# Residue replacements in a nanobody against a DUF3553 domain-containing protein

The target is a DUF3553 domain-containing protein from unclassified Acidobacteriota.

Target sequence: MFGYSVGDRVSQAQYGHGTITARNDHHTVIDFDEHGCRTFATRLVRLERSSTSAPSKPVRAKRRAPRRAQLA

Starting nanobody, numbered sequentially rather than by an antibody scheme: QVQLVESGGGLVQAGGSLRLSCAASGSISSDYIMGWYRQAPGKQRELVAVISSYGSTLYADSVEGRSTISSDNAKNTVYLQLSSLKPEDTAVYYCNANKPLSSGSPPFEDYWGQGTQVTVSS

The two are predicted to dock like this:
């Protein structure tokens, strides 16, 4: 797909920053920091990469630790 | 607007099965993606399965092969069949209806039910 993978931090214009938790050709599921889990049609959703770390989750919190954000 | 009412939860032994139902009242159009999410104590709410009005599905890895989501559009109802249940499936299961983003659409419409408890005992 457009280079997005499960675990990637993204932003969406209406819901802000979140983490992709599941994806296929038809559906993209994002756990938004401030709006919880939402599902979008993959062909319609417009996303940008986000350098933010996930709040409150130890696994997601580790995503903000390294200055080695190679994918930015 | 739209109200979602879940049913079918309860106490079941490990290895058992349940069918959850989500009845939508109000005007749900063919544009909505409907689905099931769950939240176990001390965990964040997570995806279980979603289905579009055209039958496209996505399952969380944790339930793939053990769950089937389906819809009955004449009844505005979505079902989640869970089988081979494990204690780790214990959670409150929430129904969701979300209108996908498209040009010309009104603002986001996103509805959640109150949840139904599923408890799996050994």
């Amino acid at each position: 797909m457009f280079g997005y993978s499960v675990g990637d931090r993204v932003s969406q214009a209406q819901y802000g920053h979140g983490t992709i938790t599941a994806r296929n050709d038809h559906h993209t599921v994002i756990d938004f920091d401030e709006h919880g889990c939402r599902t979008f049609a993959t062909r319609l959703v417009r996303l940008e990469r986000s350098s933010t770390s996930a709040p409150s989750k130890p696994v997601r919190a580790k995503r903000r630790a390294p200055r080695r954000a190679q994918l930015a | 607007q739209v109200q979602l009412v879940e049913s079918g939860g309860g106490l079941v032994q490990a290895g058992g099965s349940l069918r959850l139902s989500c009845a939508a009242s109000g005007s749900i159009s063919s544009d909505y993606i409907m689905g099931w999410y769950r939240q176990a104590p001390g965990k964040q709410r997570e995806l279980v399965a979603v289905i579009s009005s055209y039958g496209s599905t996505l399952y969380a890895d944790s339930v793939e092969g053990r769950s089937t989501i389906s819809s009955d559009n004449a009844k505005n109802t979505v079902y989640l069949q869970l089988s081979s249940l494990k204690p780790e499936d214990t959670a409150v299961y929430y129904c969701n209806a979300n209108k996908p983003l498209s040009s010309g659409s009104p603002p986001f419409e996103d509805y959640w039910g109150q949840g139904t408890q599923v408890t799996v005992s050994s």

All structures and binding outcomes described here are computational predictions, and none comes from an assay.

## E to L at position 109

The first variant replaces E109, a residue in the binder's CDR3 loop that has no lasting contact with the target. Relative to the starting design, the replacement is predicted to strengthen the association, and the variant becomes the running best.

L109 makes no lasting contact either, but the binder settles differently. Its F108 gains a backbone hydrogen bond to target Q14 and contact with target F40, which binder L101 leaves. The benefit is probably indirect, arising from the repositioned loop.

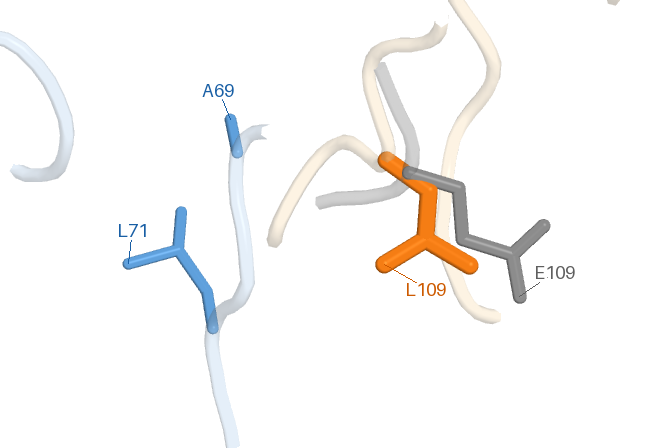
E to L at position 109 with target A69 and L71, the old binder overlaid on the new pose, showing the old side chain in gray, the new in orange and target residues in blue. Here and below, any dashes link polar atoms that lie close in one sampled model; the text follows the consensus of the predictions, so the two can differ.

## F to V at position 108

Binder F108 rests against target F40 and L44 and forms a backbone hydrogen bond to Q14. The variant with V here is one to drop, as it is predicted to bind worse.

V108 has no persistent contact, and the binder shifts. Valine is hydrophobic but probably too short to reach the surface that the ring covers.

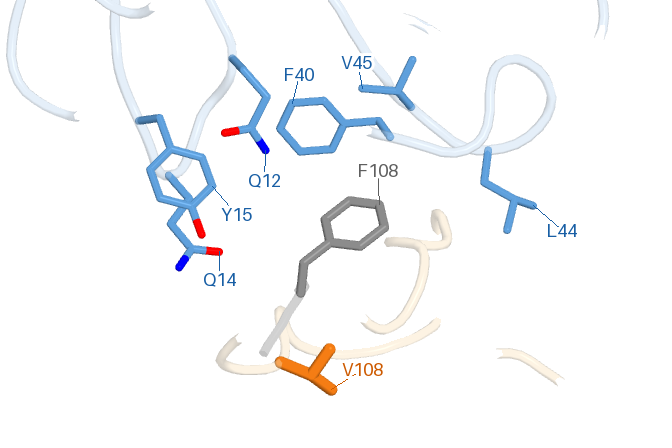
F to V at position 108, with target Q14, Y15, F40 and L44.

## S to N at position 56

In CDR2, binder S56 lies against target H26 and makes a backbone hydrogen bond to H27. What is modeled here is its replacement by N, which appears to impair binding severely. S56 stays.

The variant cannot be placed reliably on the target, so its contacts are unknown. The larger amide may not fit where the two chains approach so closely.

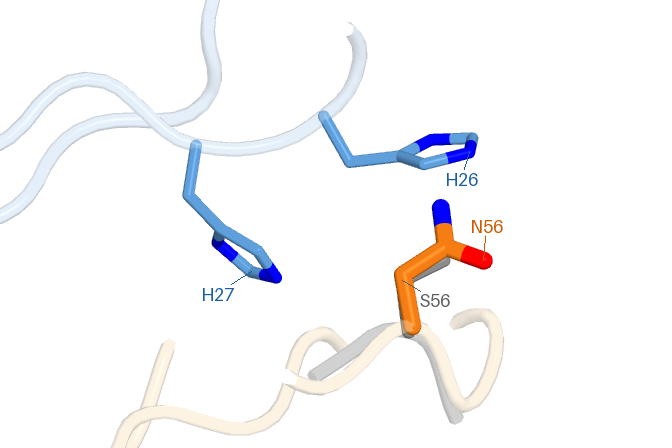
S to N at position 56, overlaid on the earlier pose, with target H26 and H27.

## L to E at position 58

Binder L58, also in CDR2, covers target strand residues A22, R23, N24, H27 and V29. Replacing it with E yields a binder predicted to grip far less firmly than the running best, and it is discarded.

No dependable bound arrangement emerges. Although target R23 offers an opposite charge, burying a carboxylate against A22 and V29 probably costs more than that attraction returns.

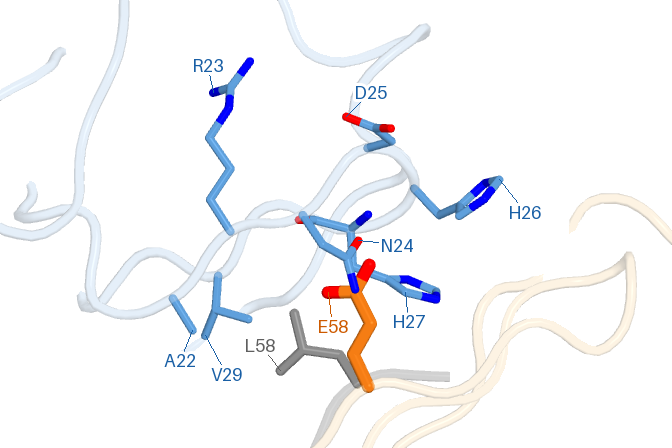
L to E at position 58, overlaid on the earlier pose, with target A22, R23, N24, H27 and V29.

## L to V at position 58

The same leucine, on the same target strands, now gives way to a smaller hydrophobic residue. The V variant shows much poorer predicted binding, so L58 remains.

Its position on the target is again uncertain. Hydrophobicity alone seems insufficient, perhaps because valine lacks the reach to fill this site.

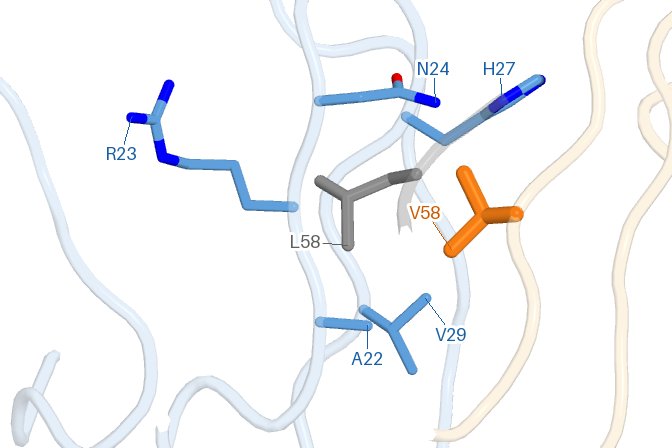
L to V at position 58, with target A22, R23, N24, H27 and V29.

## P to R at position 107, F to W at position 108 and D to E at position 110

Three CDR3 residues change together. Binder P107 grazes target Q14, binder F108 contacts target Q14, F40 and L44, and binder D110 forms a salt bridge with target R38. In sum, the prediction is an improvement, and all three replacements enter the running best.

R107 still only grazes Q14. W108 retains the phenylalanine's contacts and extends to target A41 and V45, while E110 keeps the salt bridge and adds a hydrogen bond to target Y15. Binder P106 also gains a backbone hydrogen bond to target Q12. The broader ring and longer acid are plausible contributors, but their effects cannot be separated.

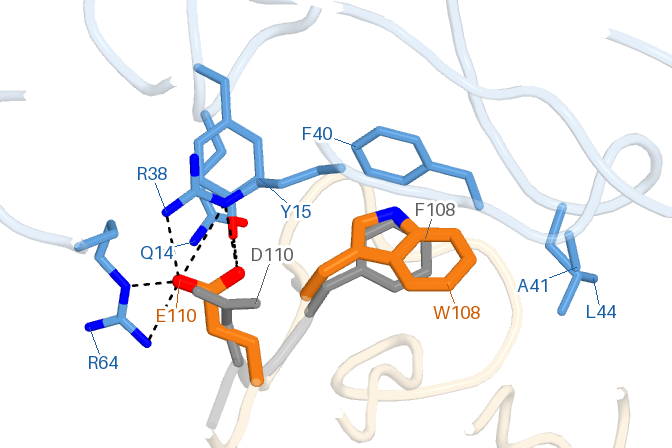
F to W at position 108 and D to E at position 110, with target Q14, Y15, R38, F40, A41 and L44.

## N to M at position 98

Binder N98, in CDR3, forms a hydrogen bond to the backbone of target T39. Relative to the running best, M here greatly weakens the predicted association and is not adopted.

The variant has no trustworthy placement. Methionine cannot reproduce the amide's hydrogen bonding, which may matter in this sequence, but there are no contacts to confirm that explanation.

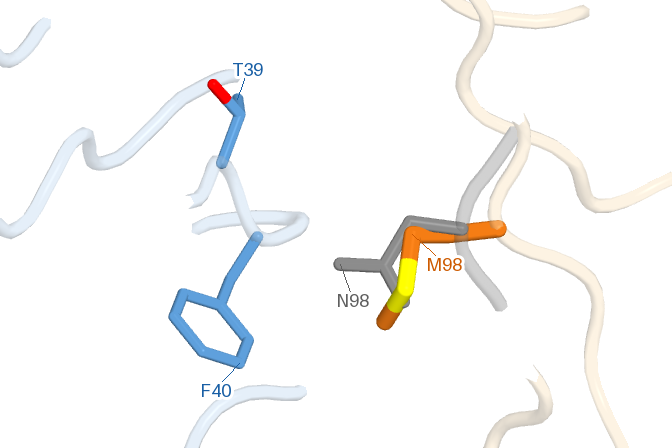
N to M at position 98, overlaid on the earlier pose, with target T39 and F40.

## I to V at position 33

Binder I33, in CDR1, sits against target H27, T39 and A41. The V variant brings no appreciable gain or loss in predicted binding, and I33 is retained.

V33 touches the same residues, suggesting that isoleucine's extra carbon contributes little.

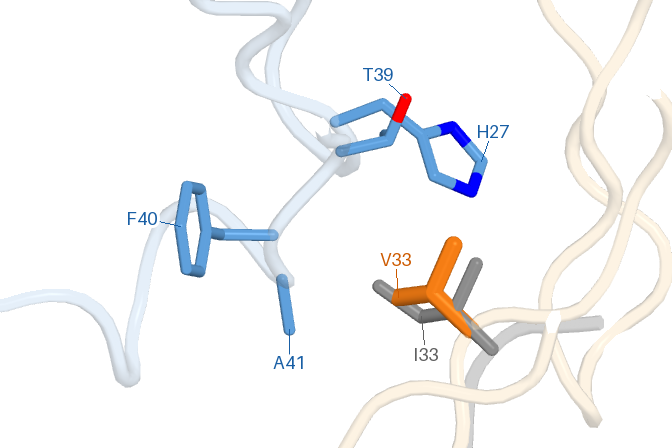
I to V at position 33, with target H27, T39, F40 and A41.

## S to D at position 52

Binder S52, in CDR2, only brushes target H27. The modeled replacement by D appears to enhance binding and joins the running best.

D52 makes fuller contact with H27. Elsewhere, binder R45 is no longer close to the like-charged target R38, and binder W112 loses contact with target P66. A carboxylate can pair favorably with histidine, so both the closer fit and the reduced repulsion may help.

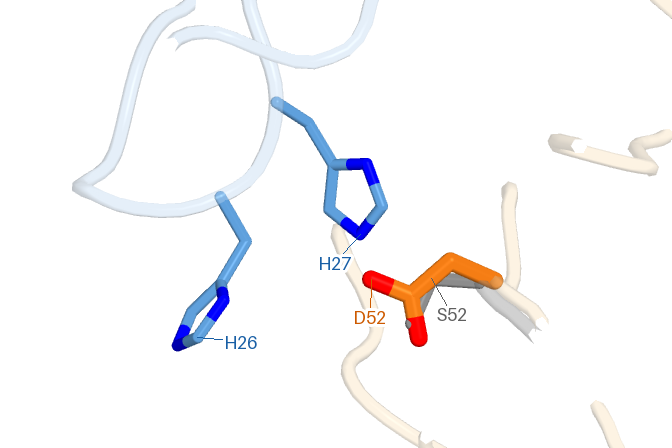
S to D at position 52, with target H26 and H27.

## P to F at position 100

Binder P100, in CDR3, leans on target L44. Replacing it with F yields a binder expected to grip about as firmly as the running best, which keeps P100.

F100 also meets L44, in a shifted pose. Binder L58 gains contact with target R23, but binder I33 leaves target T39 and binder P106 loses its bond to target Q12. These changes may roughly cancel.

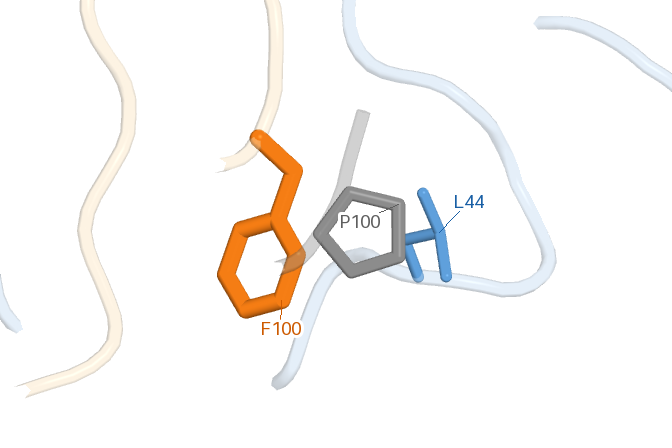
P to F at position 100, with target L44.

## T to Q at position 57, G to I at position 104 and W to L at position 108

Binder T57 has a backbone hydrogen bond to target N24, and binder G104 skims target R46. Binder W108 bonds to target Q14 and covers F40, A41, L44 and V45. The combined variant shows much poorer predicted binding, and none of its replacements is kept.

Both backbone bonds survive, while I104 finds no stable partner. L108 touches target Y15 and F40 but misses A41, L44 and V45, and binder I33 leaves target T39. Losing the broad ring is a likely cause, consistent with the earlier valine at 108, although the other replacements may contribute.

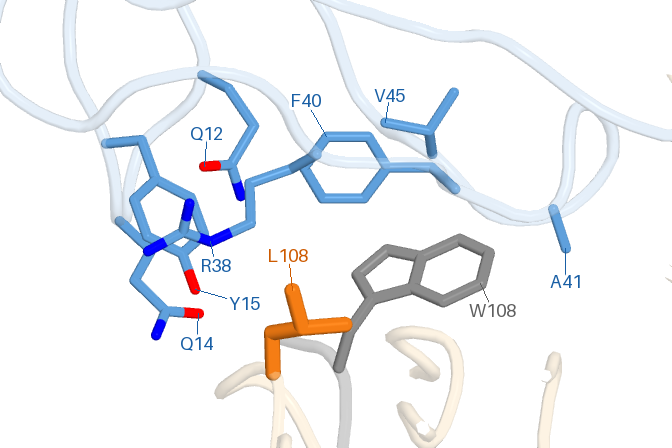
W to L at position 108, with target Q14, Y15, F40, A41 and V45.

## Y to L at position 54

Binder Y54, in CDR2, makes only glancing contact with target R43. The verdict on L here is a predicted setback, and Y54 stays.

L54 has no sustained contact, while binder L58 gains one with target R23. These contacts do not readily explain the loss, though a purely nonpolar side chain may be a poor neighbor for arginine.

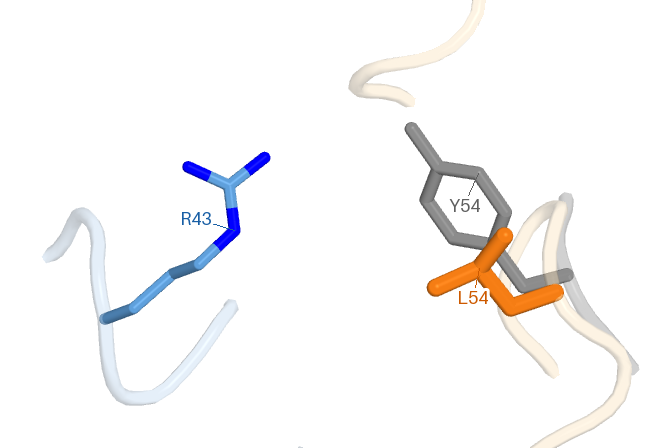
Y to L at position 54, with target R43.

## D to T at position 52

Binder D52 lies against target H27. Relative to the running best, T at this position is predicted to weaken the association greatly, so D52 is kept.

T52 still contacts H27, but binder S56 loses a hydrogen bond to target H26. Threonine removes the charge and branches next to the backbone, and either feature could disturb the loop's fit against the histidines.

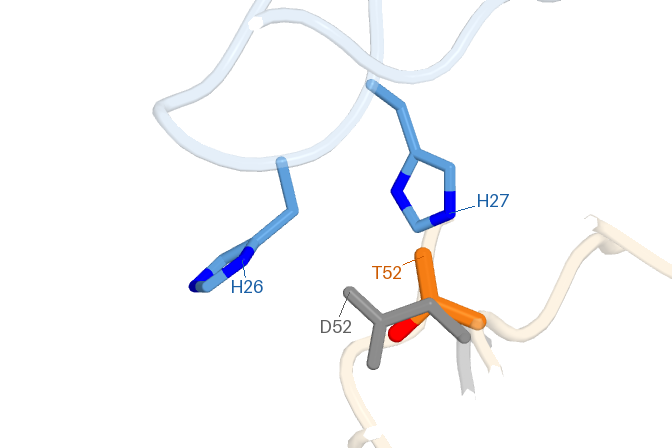
D to T at position 52, with target H26 and H27.

## L to I at position 58

In the running best, binder L58 contacts target A22, H27 and V29. The variant with its isomer I is predicted to bind worse and is dropped.

I58 keeps H27 and V29 but trades A22 for N24. The hydrogen bond to target H26 passes from binder S56 to D52, and binder W112 gains contact with target R38. Since the side chain's volume is unchanged, the position of its branch probably matters.

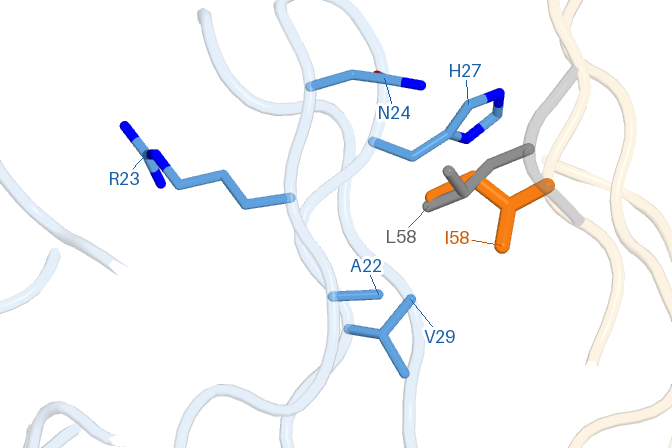
L to I at position 58, with target A22, R23, N24, H27 and V29.

## N to M at position 98, with D52 present

Binder N98, still bonded to the backbone of target T39, is again replaced by M. As modeled in this sequence, the replacement appears to enhance binding, and it is carried forward.

M98 gives up the hydrogen bond and nestles among target Y15, R38 and F40, while binder W112 gains contact with R38. A flexible nonpolar chain plausibly suits these aromatic rings and the arginine's hydrocarbon stem. Yet the earlier M98 variant, which fares very poorly, differs only in having S at position 52. The contacts do not explain the reversal, although D52 may steady the binder enough for it to spare the hydrogen bond.

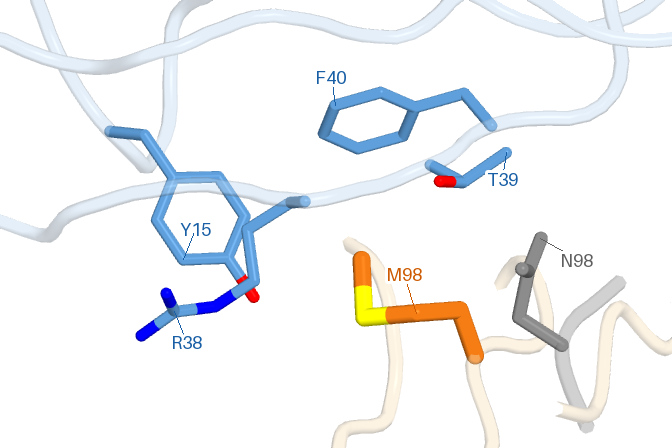
N to M at position 98, with target Y15, R38, T39 and F40.

## L to Y at position 58

Binder L58, seated on target A22, H27 and V29, is now exchanged for an aromatic residue. Y yields a binder predicted to grip far less firmly than the running best, and it is set aside.

No reliable complex is obtained. The rigid ring is probably too bulky for this site.

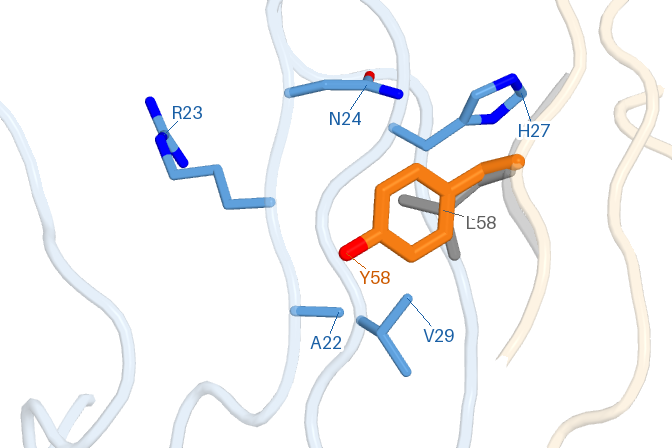
L to Y at position 58, overlaid on the earlier pose, with target A22, R23, N24, H27 and V29.

## Y to E at position 54

Binder Y54, lightly touching target R43, is replaced by an acid. The E variant shows essentially unchanged predicted binding, so the running best keeps Y54.

E54 forms no lasting contact despite the opposite charges. Taken with the leucine result, this suggests a peripheral position that prefers some polarity but supplies no specific bond.

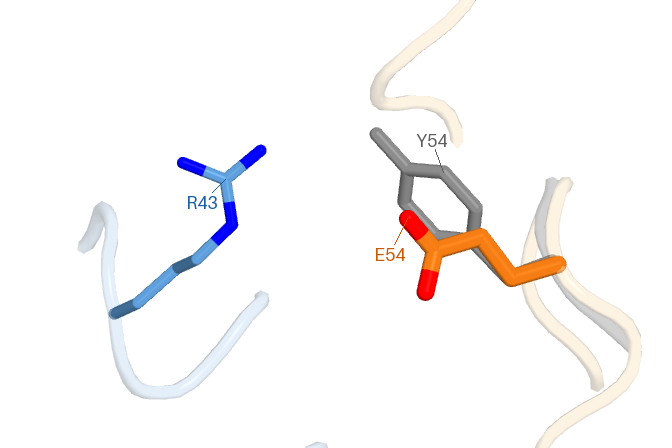
Y to E at position 54, with target R43.

## S to G at position 56, L to E at position 58 and G to A at position 104

Binder S56 forms hydrogen bonds with target H26 and H27, and binder L58 covers target A22, H27 and V29. Binder G104 now has a backbone hydrogen bond to target R46. Taken together, the three replacements are a large predicted setback, and none is adopted.

The variant finds no convincing position on the target. E58 is very damaging alone in an earlier sequence and could account for this result, so little can be concluded about G56 or A104.

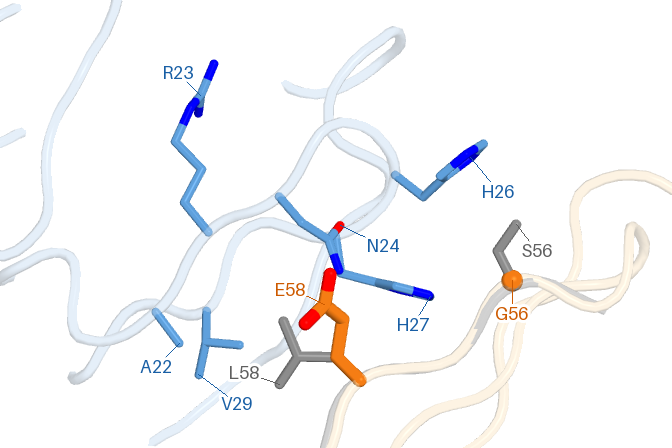
L to E at position 58 and S to G at position 56, overlaid on the earlier pose, with target A22, H26, H27 and V29.

## The final design

The best design overall combines S to D at position 52, N to M at 98, P to R at 107, F to W at 108, E to L at 109 and D to E at 110. It is predicted to bind far better than the starting nanobody, and its interface is modeled with confidence.

Final sequence: QVQLVESGGGLVQAGGSLRLSCAASGSISSDYIMGWYRQAPGKQRELVAVIDSYGSTLYADSVEGRSTISSDNAKNTVYLQLSSLKPEDTAVYYCNAMKPLSSGSPRWLEYWGQGTQVTVSS

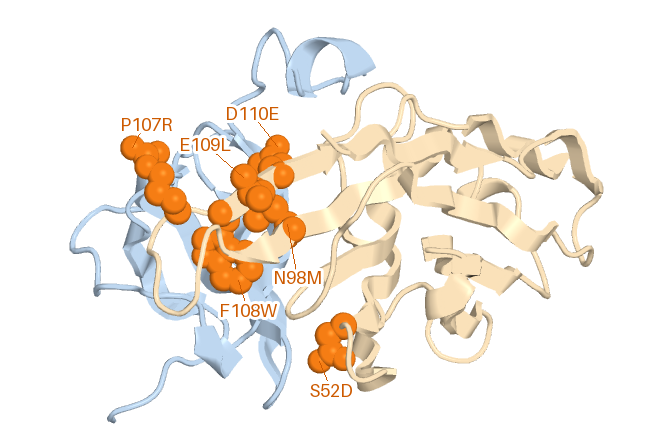
The final complex, with the target in pale blue, the binder in pale orange and side chains that differ from the start as orange spheres.

## What this target wants from a binder

In CDR3, the predictions favor a large aromatic residue at position 108 to cover target F40, A41, L44 and V45. An acid at 110 pairs with target R38, and E also reaches Y15, although the benefit of W108 and E110 is seen only jointly with R107. M at 98 is favored against target Y15, R38 and F40, but only in the sequence containing D52. L is preferred to E at 109, apparently indirectly.

In CDR2, the predictions favor a precise fit: D at 52 and a small S at 56 beside target H26 and H27, and L at 58 over target A22, H27 and V29. Binder I33, Y37, L47 and V50 complete the contact with the target's strands. There is some freedom at positions 33, 54 and 100, where V, E and F, respectively, are about neutral.

The predictions argue against smaller aliphatic residues at 108, T at 52, L at 54 and N at 56. Most consistently, they favor leaving L58 alone, since the charged, shorter, differently branched and aromatic replacements tried there are all expected to weaken binding.